Fitting a minibinder to the flat face of a DUF4402 protein

A protein face built from strands and loops poses an awkward chemical problem. A partner has to cover its exposed oily side chains without stranding the polar groups scattered among them. Here that face belonged to a DUF4402 domain-containing protein from Notoacmeibacter sp., possibly one domain of a longer chain, and the partner was a 76-residue minibinder.

The target sequence: MMKTALAFGGLAALLSSCAAQAATGDVPFNGTIAGTCMFVDGTAGTLAIDPLNYQNLTSLAAPGTLKVIATSNGYNISMDTPTLVRPPEDTTPLSSIGGAYHATGATVVNRFNTDAPYALNQGTTNLNIFFFAGKTGMNIFHAGVYDAQITMRCE

The starting binder: DFDDEDEPKTTYRYKDSDGDKLTITVKGDYMRVIYKEGDDELKFTIPAPPDETEIDIENAKMAFGMEDAEEEVEEN

In silico complex, binder last:
Amino acid sequence: MMKTALAFGGLAALLSSCAAQAATGDVPFNGTIAGTCMFVDGTAGTLAIDPLNYQNLTSLAAPGTLKVIATSNGYNISMDTPTLVRPPEDTTPLSSIGGAYHATGATVVNRFNTDAPYALNQGTTNLNIFFFAGKTGMNIFHAGVYDAQITMRCE
Amino acid sequence: DFDDEDEPKTTYRYKDSDGDKLTITVKGDYMRVIYKEGDDELKFTIPAPPDETEIDIENAKMAFGMEDAEEEVEEN
């Protein structure tokens, strides 16, 4: 006597047939970001005099800071030759003027007294920026307001 | 004042892989910084109050690229 009750093996087939498929749809999103580099979040440094002979003026104790963001590789960073605006009574020549920058983050480098470009990596790079100026012999820095400028470039 | 032999001082020495040297001497409220590159030497003194000494040392290391250099410390 063959019983159609053997259709219980069809329960495994029904489980195979009963696997419901949820519909899915892929929605692509596309965008293009133009390449750029930019500086943000700068803070001023502070100049301090060498108190023992008044012949060195530096921002070593309180450097400037700056952040550079490059959206791609292929940019360079550089530091222009520093400038110093001196009070009128400070008439003796500088023996030296220079700067340094210390880069961390996407680009890691220290550059001292150079205007040569350095390759900037994609991402965010943090800069500490230092100013130095010097006099020699009998020449000293005099009382007054001193304003230093260091221009950073990304190109 | 910085040359007063009787005051205690702490000397920090750094040397990079190129043989460039940074020497930082902290004495009283002052810090002497000496950087040597080949035959060239830069030296100066800055104010370094005790509550800012660690920051001032780190700034000098950053300015002269010594943040990864091995440190030697001498206390007198």
């Amino acid at each position: 006597m063959m019983k159609t009750a053997l259709a219980f093996g069809g329960l495994a087939a029904l489980l195979s047939s009963c696997a419901a498929q949820a519909a899915t749809g892929d929605v692509p999103f596309n965008g293009t970001i133009a390449g750029t580099c930019m500086f943000v979040d700068g803070t001023a440094g502070t100049l301090a005099i060498d108190p023992l002979n008044y012949q060195n003026l530096t921002s070593l104790a309180a450097p400037g800071t700056l952040k550079v963001i490059a959206t791609s590789n292929g940019y360079n960073i550089s530091m222009d030759t520093p400038t110093l605006v001196r009070p009128p009574e400070d008439t003796t020549p500088l023996s030296s003027i220079g700067g340094a920058y210390h880069a961390t983050g996407a680009t890691v480098v220290n550059r001292f007294n150079t205007d040569a470009p350095y390759a900037l990596n994609q991402g965010t790079t943090n800069l500490n920026i230092f100013f130095f100026a010097g006099k020699t012999g009998m020449n000293i820095f005099h009382a007054g307001v001193y304003d230093a400028q260091i221009t950073m470039r990304c190109e | 004042d910085f040359d007063d032999e009787d005051e205690p001082k702490t000397t920090y020495r750094y040397k990079d892989s190129d043989g460039d040297k940074l020497t930082i001497t902290v004495k009283g409220d002052y810090m002497r910084v000496i950087y040597k590159e080949g035959d060239d030497e830069l030296k100066f003194t800055i104010p370094a109050p005790p509550d800012e000494t660690e920051i001032d040392i780190e700034n000098a290391k950053m300015a002269f690229g010594m943040e990864d250099a091995e440190e030697e410390v001498e206390e007198n």

All structures were computed, as was every verdict on whether a mutation helped, hurt or preserved binding; nothing was measured. In the starting model, the binder's fourth strand lay by target residues Asp50, Pro51, Leu52 and Asn56, while its helix reached across Leu60, His102, Asn110 and the phenylalanines at 112, 130 and 132. Each round mutated the parent sequence, meaning the best design up to that point.

Round 1. Binder Met62 was changed to Gln. From the helix, the methionine had rested against the target's His102, Asn128 and Phe130, with its backbone hydrogen-bonded to Asn110. The variant showed reduced predicted binding and could not be placed reliably on the target. Glutamine is about as long as methionine, but its amide probably made a poorer neighbor for the Phe130 ring.

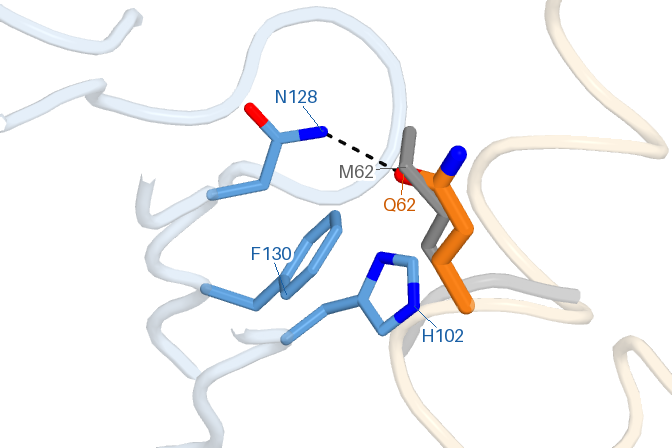
Met62 to Gln beside target His102, Asn128 and Phe130, with the old side chain in gray, the new one in orange and target residues in blue. Each close-up shows one of several predicted models, with close polar atoms joined by dashes; the description keeps to bonds found in a majority of the models.

Round 2. Binder Met62 went to Lys and Phe64 to Val. The methionine had covered the target's His102, Asn128 and Phe130, and the phenylalanine had met Phe112 and Phe132. With both introduced, the computed verdict was impairment, and the binding position became uncertain. Either the added charge or the missing ring could have been responsible.

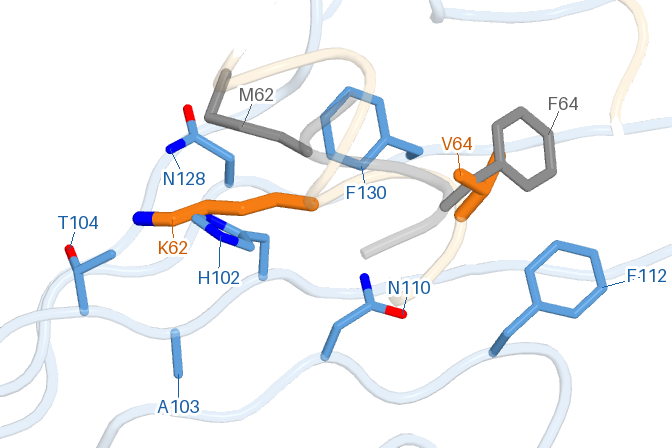
Met62 to Lys and Phe64 to Val, overlaid on the parent's pose near target His102, Phe112 and Phe130.

Round 3. Binder Ala63, which touched target Phe130 and hydrogen-bonded to Asn110 through its backbone, became Val. The binder bearing valine underperformed the parent sequence in the prediction, and no dependable complex emerged. A larger side chain may not have fitted where the helix ran so close to the target.

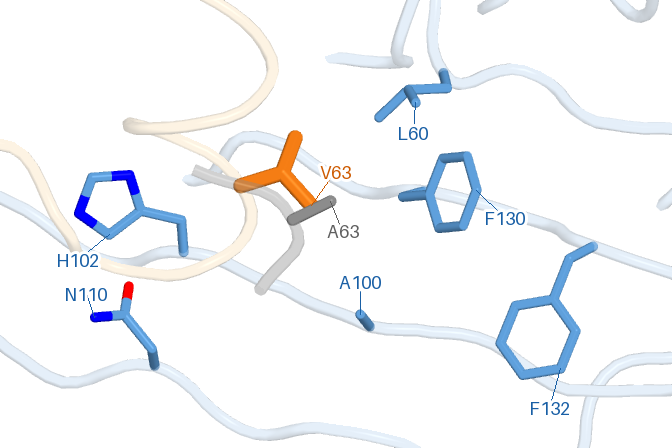
Ala63 to Val near target Leu60, Asn110, Phe130 and Phe132.

Round 4. Binder Pro47, on the fourth strand and in contact with target Pro51, was changed to Gly. Against the parent sequence, this variant won on predicted affinity by a wide margin. Glycine only grazed Pro51, but elsewhere binder Tyr30 gained contact with target Leu52, Leu42 with Phe112, and Asn59 with Leu60, although Asn59 lost its hydrogen bond to the backbone of target Ala61. Removing the rigid ring perhaps let the binder settle more snugly. Gly47 was carried forward into a new parent sequence.

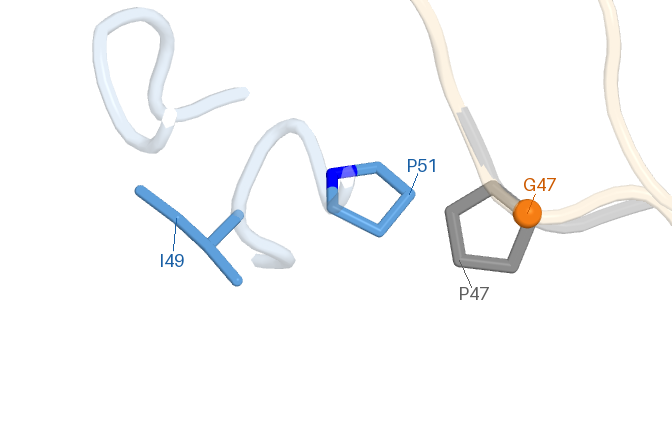
Pro47 to Gly beside target Ile49 and Pro51.

Round 5. Binder Met62, the contact for target His102, Asn128 and Phe130, was replaced by Arg. The model suggested that this greatly hindered recognition, and it found no convincing arrangement of the pair. Arginine's bulky charged tip would probably be costly to bury where an uncharged thioether had sat.

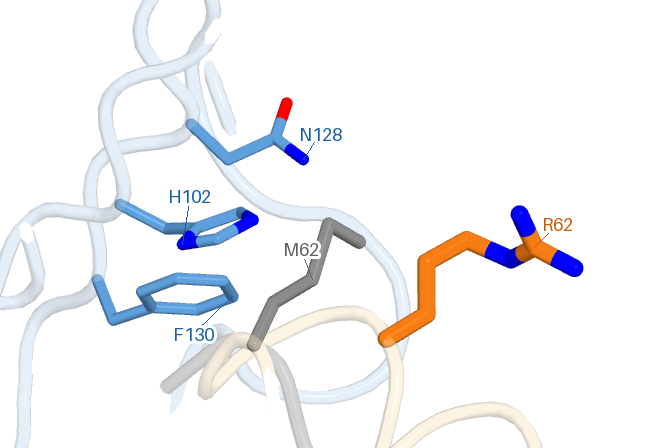
Met62 to Arg beside target His102, Asn128 and Phe130.

Round 6. The same binder residue, Met62, went to Ser. Relative to the parent sequence, this seemed to disfavor the modelled complex strongly, leaving its geometry unresolved. Serine is short and polar, and presumably could not cover the target's His102 and Phe130. Together with glutamine and arginine, it pointed to a need for both reach and nonpolar character.

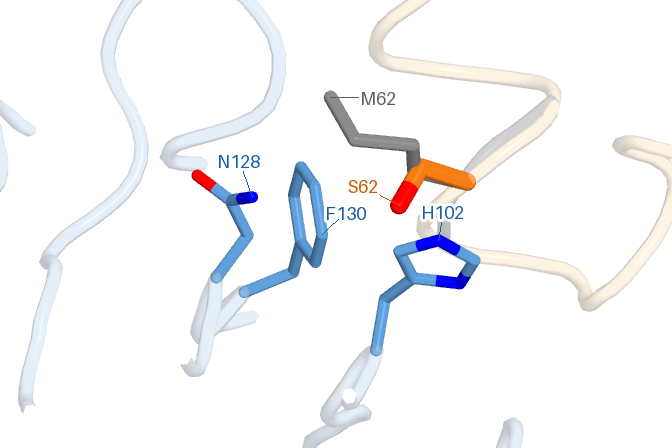
Met62 to Ser, overlaid on the parent's pose beside target His102, Asn128 and Phe130.

Round 7. Binder Tyr35 became Phe and Leu42 became Trp. Sitting on neighboring strands, both had touched target Phe112, and the leucine had also reached Phe132. The variant showed reduced predicted binding. Both positions kept those partners, and the tryptophan added target Ser96, so the contacts did not explain the decline. Crowding by the indole or loss of the tyrosine hydroxyl might have contributed.

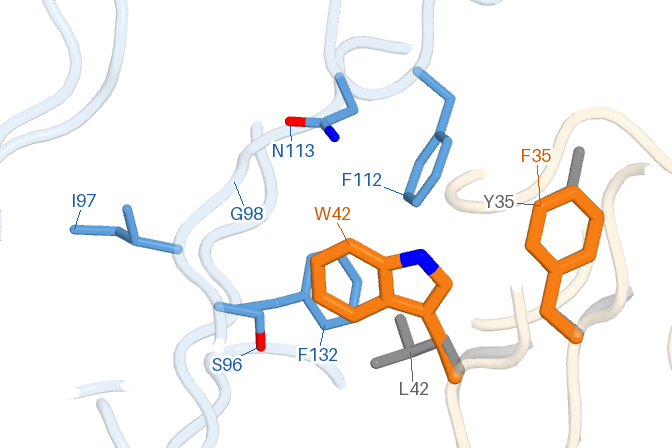
Tyr35 to Phe and Leu42 to Trp near target Ser96, Phe112 and Phe132.

Round 8. Binder Glu5, in a loop, went to Pro, and Asp16, on the first strand, went to Ser. Neither had been in steady contact with the target. With these mutations introduced, the computed verdict was essentially no change. The new residues also stayed clear of the target, which likely explained the indifference. The parent sequence was kept.

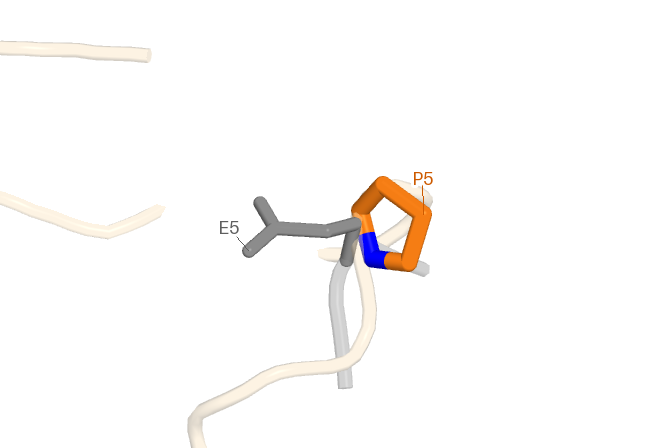
Glu5 to Pro, with no target residue close enough to be drawn.

Round 9. Binder Phe64, nestled against target Phe112 and Phe132, was changed to Trp. The binder bearing tryptophan was predicted to fall far short of the parent sequence, and its placement was unreliable. Being aromatic was apparently not enough, since the larger indole may not have matched the space beside the target's rings.

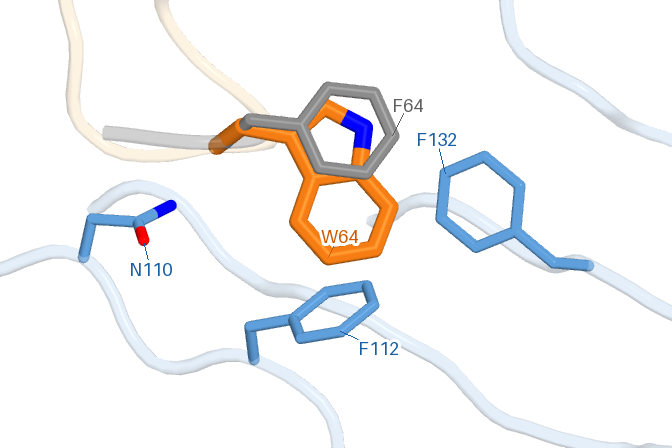
Phe64 to Trp, overlaid on the parent's pose near target Asn110, Phe112 and Phe132.

Round 10. Binder Lys43 went to Arg and Phe44 to Gly. The lysine's backbone had hydrogen-bonded to target Asn56, while the phenylalanine had spanned Asn56, Thr58, Leu60 and Phe132. Against the parent sequence, the variant lost heavily on predicted affinity, with no trustworthy docked structure. Deleting a central ring looked more damaging than exchanging positive side chains, but the mutations were not tested separately.

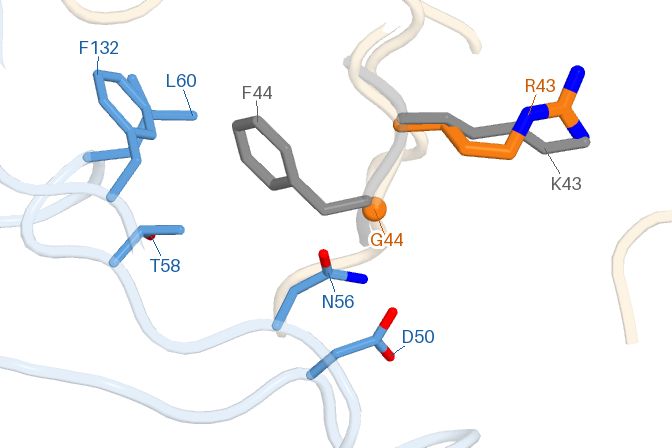
Phe44 to Gly and Lys43 to Arg near target Asn56, Thr58, Leu60 and Phe132.

Round 11. Binder Phe44 became Gln and Met62 became Tyr. The former had lain over target Asn56, Thr58, Leu60 and Phe132, the latter over His102, Asn128 and Phe130. The model suggested that recognition was severely hindered, and it could not settle on a binding mode. An amide may have suited the oily patch poorly, or a rigid ring may have failed to mimic flexible methionine, or both.

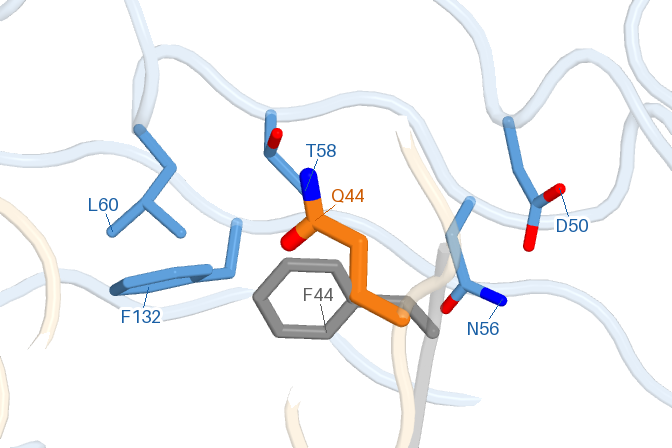
Phe44 to Gln, overlaid on the parent's pose near target Asn56, Thr58, Leu60 and Phe132.

Round 12. Binder Gly65, in the loop just past the helix, had only brushed target Asn110 and was changed to Ala. Relative to the parent sequence, this seemed to strongly disfavor complex formation in the model, which gave no clear orientation. So faint a contact did not account for the result. Glycines at helix ends often adopt backbone angles that are unfavorable for other residues, and that may have applied here.

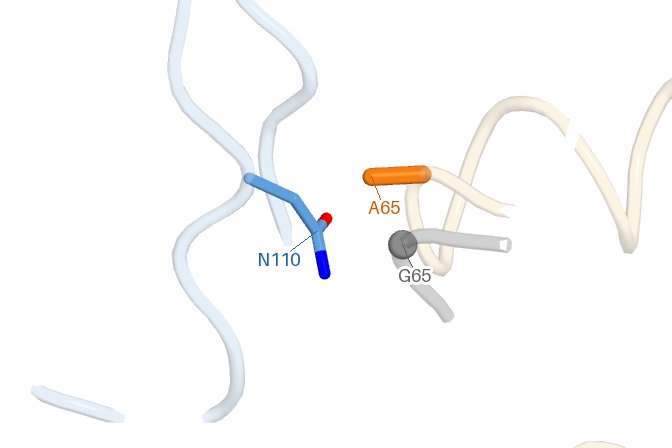
Gly65 to Ala beside target Asn110.

Round 13. Binder Ala63, next to target Phe130 and backbone-bonded to Asn110, went to Lys. The variant showed sharply reduced predicted binding and could not be positioned with confidence. As with valine, lack of room was a plausible cause, now perhaps compounded by a charge near nonpolar surface.

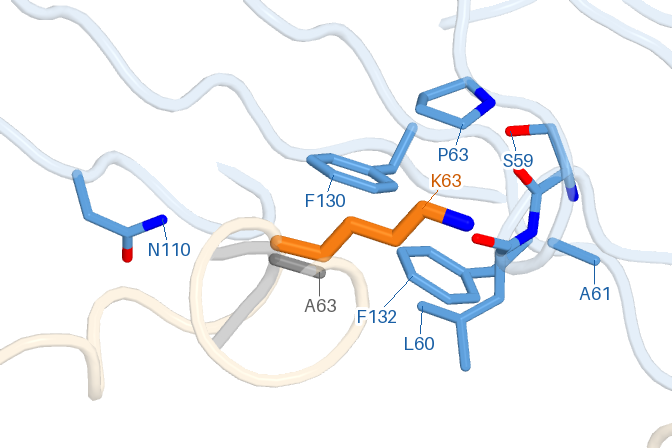
Ala63 to Lys, overlaid on the parent's pose near target Leu60, Asn110, Phe130 and Phe132.

Round 14. Binder Phe64, the partner of target Phe112 and Phe132, was replaced by Gly. The computed verdict was severe impairment, without a well-defined complex. Glycine offered nothing to cover those rings and could also have loosened the helix. Set beside tryptophan, it suggested that this position needed a ring of a particular size.

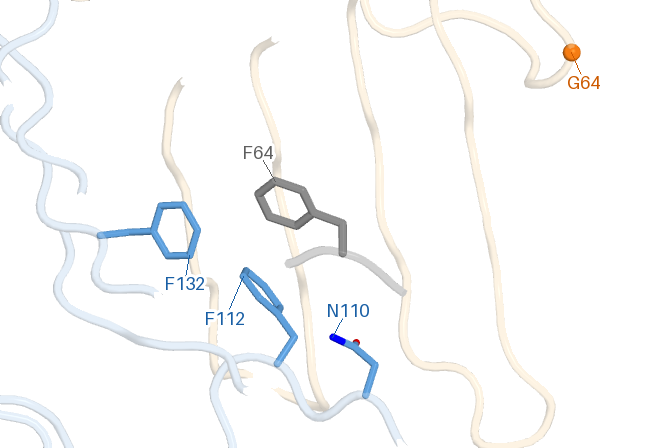
Phe64 to Gly, overlaid on the parent's pose near target Asn110, Phe112 and Phe132.

Round 15. Binder Glu37, on the third strand and in marginal contact with target Phe112, became Ala. The binder bearing alanine was predicted to perform much like the parent sequence. Alanine made no lasting contact with the target, so the glutamate had probably contributed little. The mutation was not carried forward.

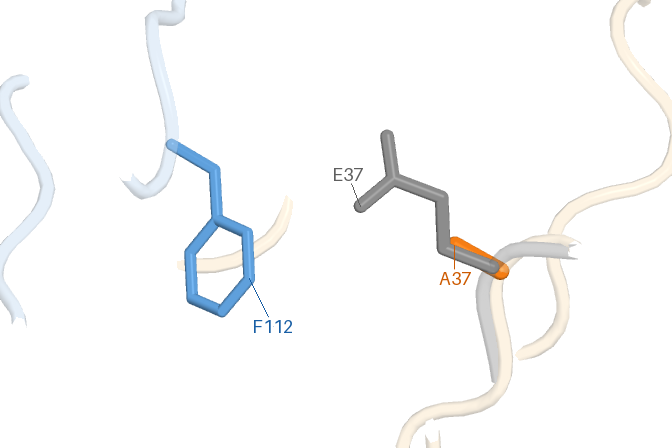
Glu37 to Ala near target Phe112.

Round 16. Binder Ala60 went to Ile and Phe64 to Leu. The alanine had touched the target's Leu60, and the phenylalanine its Phe112 and Phe132. Against the parent sequence, the variant lost badly on predicted affinity, and its docking was uncertain. Both replacements were hydrophobic, so shape was the likelier problem. Isoleucine may have crowded the interface, or leucine may have been a poor substitute for a flat ring.

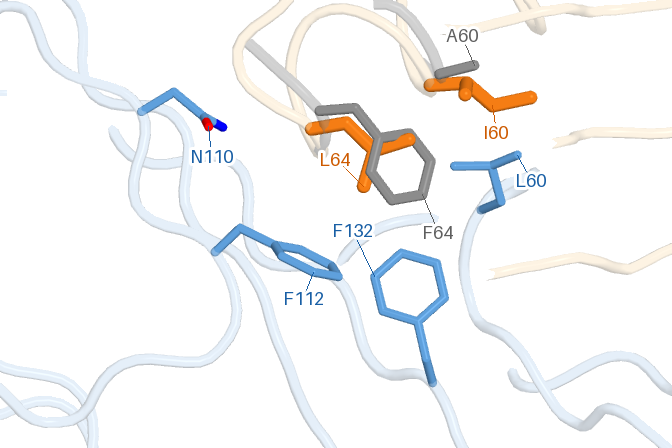
Ala60 to Ile and Phe64 to Leu, overlaid on the parent's pose near target Leu60, Phe112 and Phe132.

Round 17. Binder Lys43 became Asp and binder Asp56 became Tyr. The lysine had hydrogen-bonded through its backbone to target Asn56, and the aspartate, on the helix, had just skimmed target Ala61. The model suggested that the pair enhanced recognition. Asp43 kept the backbone bond, while Tyr56 lay more fully against Ala61. A ring covering that small nonpolar side chain offered a plausible explanation, although the charge reversal at 43 could also have mattered. Both mutations were kept.

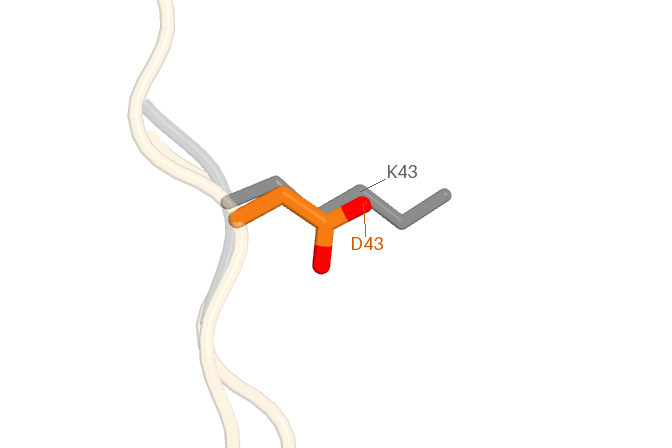
Lys43 to Asp, with no target residue close enough to be drawn.

The best design overall combined Pro47 to Gly, Lys43 to Asp and Asp56 to Tyr. It was predicted to bind far better than the starting binder, with a confidently modelled interface.

Its sequence: DFDDEDEPKTTYRYKDSDGDKLTITVKGDYMRVIYKEGDDELDFTIGAPPDETEIYIENAKMAFGMEDAEEEVEEN

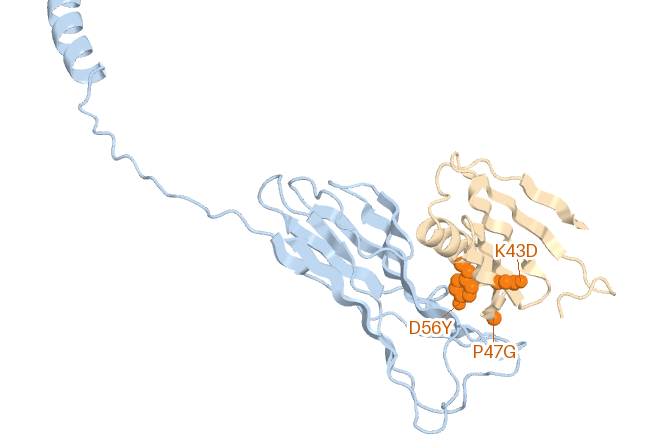
The whole final complex, with the target in pale blue, the binder in pale orange and the side chains that differ from the start as orange spheres.

For this target, the predictions favored a closely fitted nonpolar core. On the binder's helix, that meant a long, uncharged Met62 over target His102 and Phe130, a small Ala63 beside Phe130, and Phe64 against Phe112 and Phe132, followed by Gly65. Binder Phe44 over target Leu60 and Phe132, along with Tyr35, Leu42 and Ala60, also looked worth preserving, though these were only changed in pairs. Hydrogen bonds framed the core, running from the binder's backbone at 43, 45, 62 and 63 to target Asn56, Asp50 and Asn110, and from binder Asn59 and Glu67 to the target's Leu60 backbone and His102.

The predicted gains came at the rim, from glycine at binder position 47 and from Asp43 together with Tyr56, while the mutations at 5, 16 and 37 made little difference. The predictions argued against polar or charged residues at 62, extra bulk at 63, either enlarging or removing the ring at 64, and even an added methyl group at 65.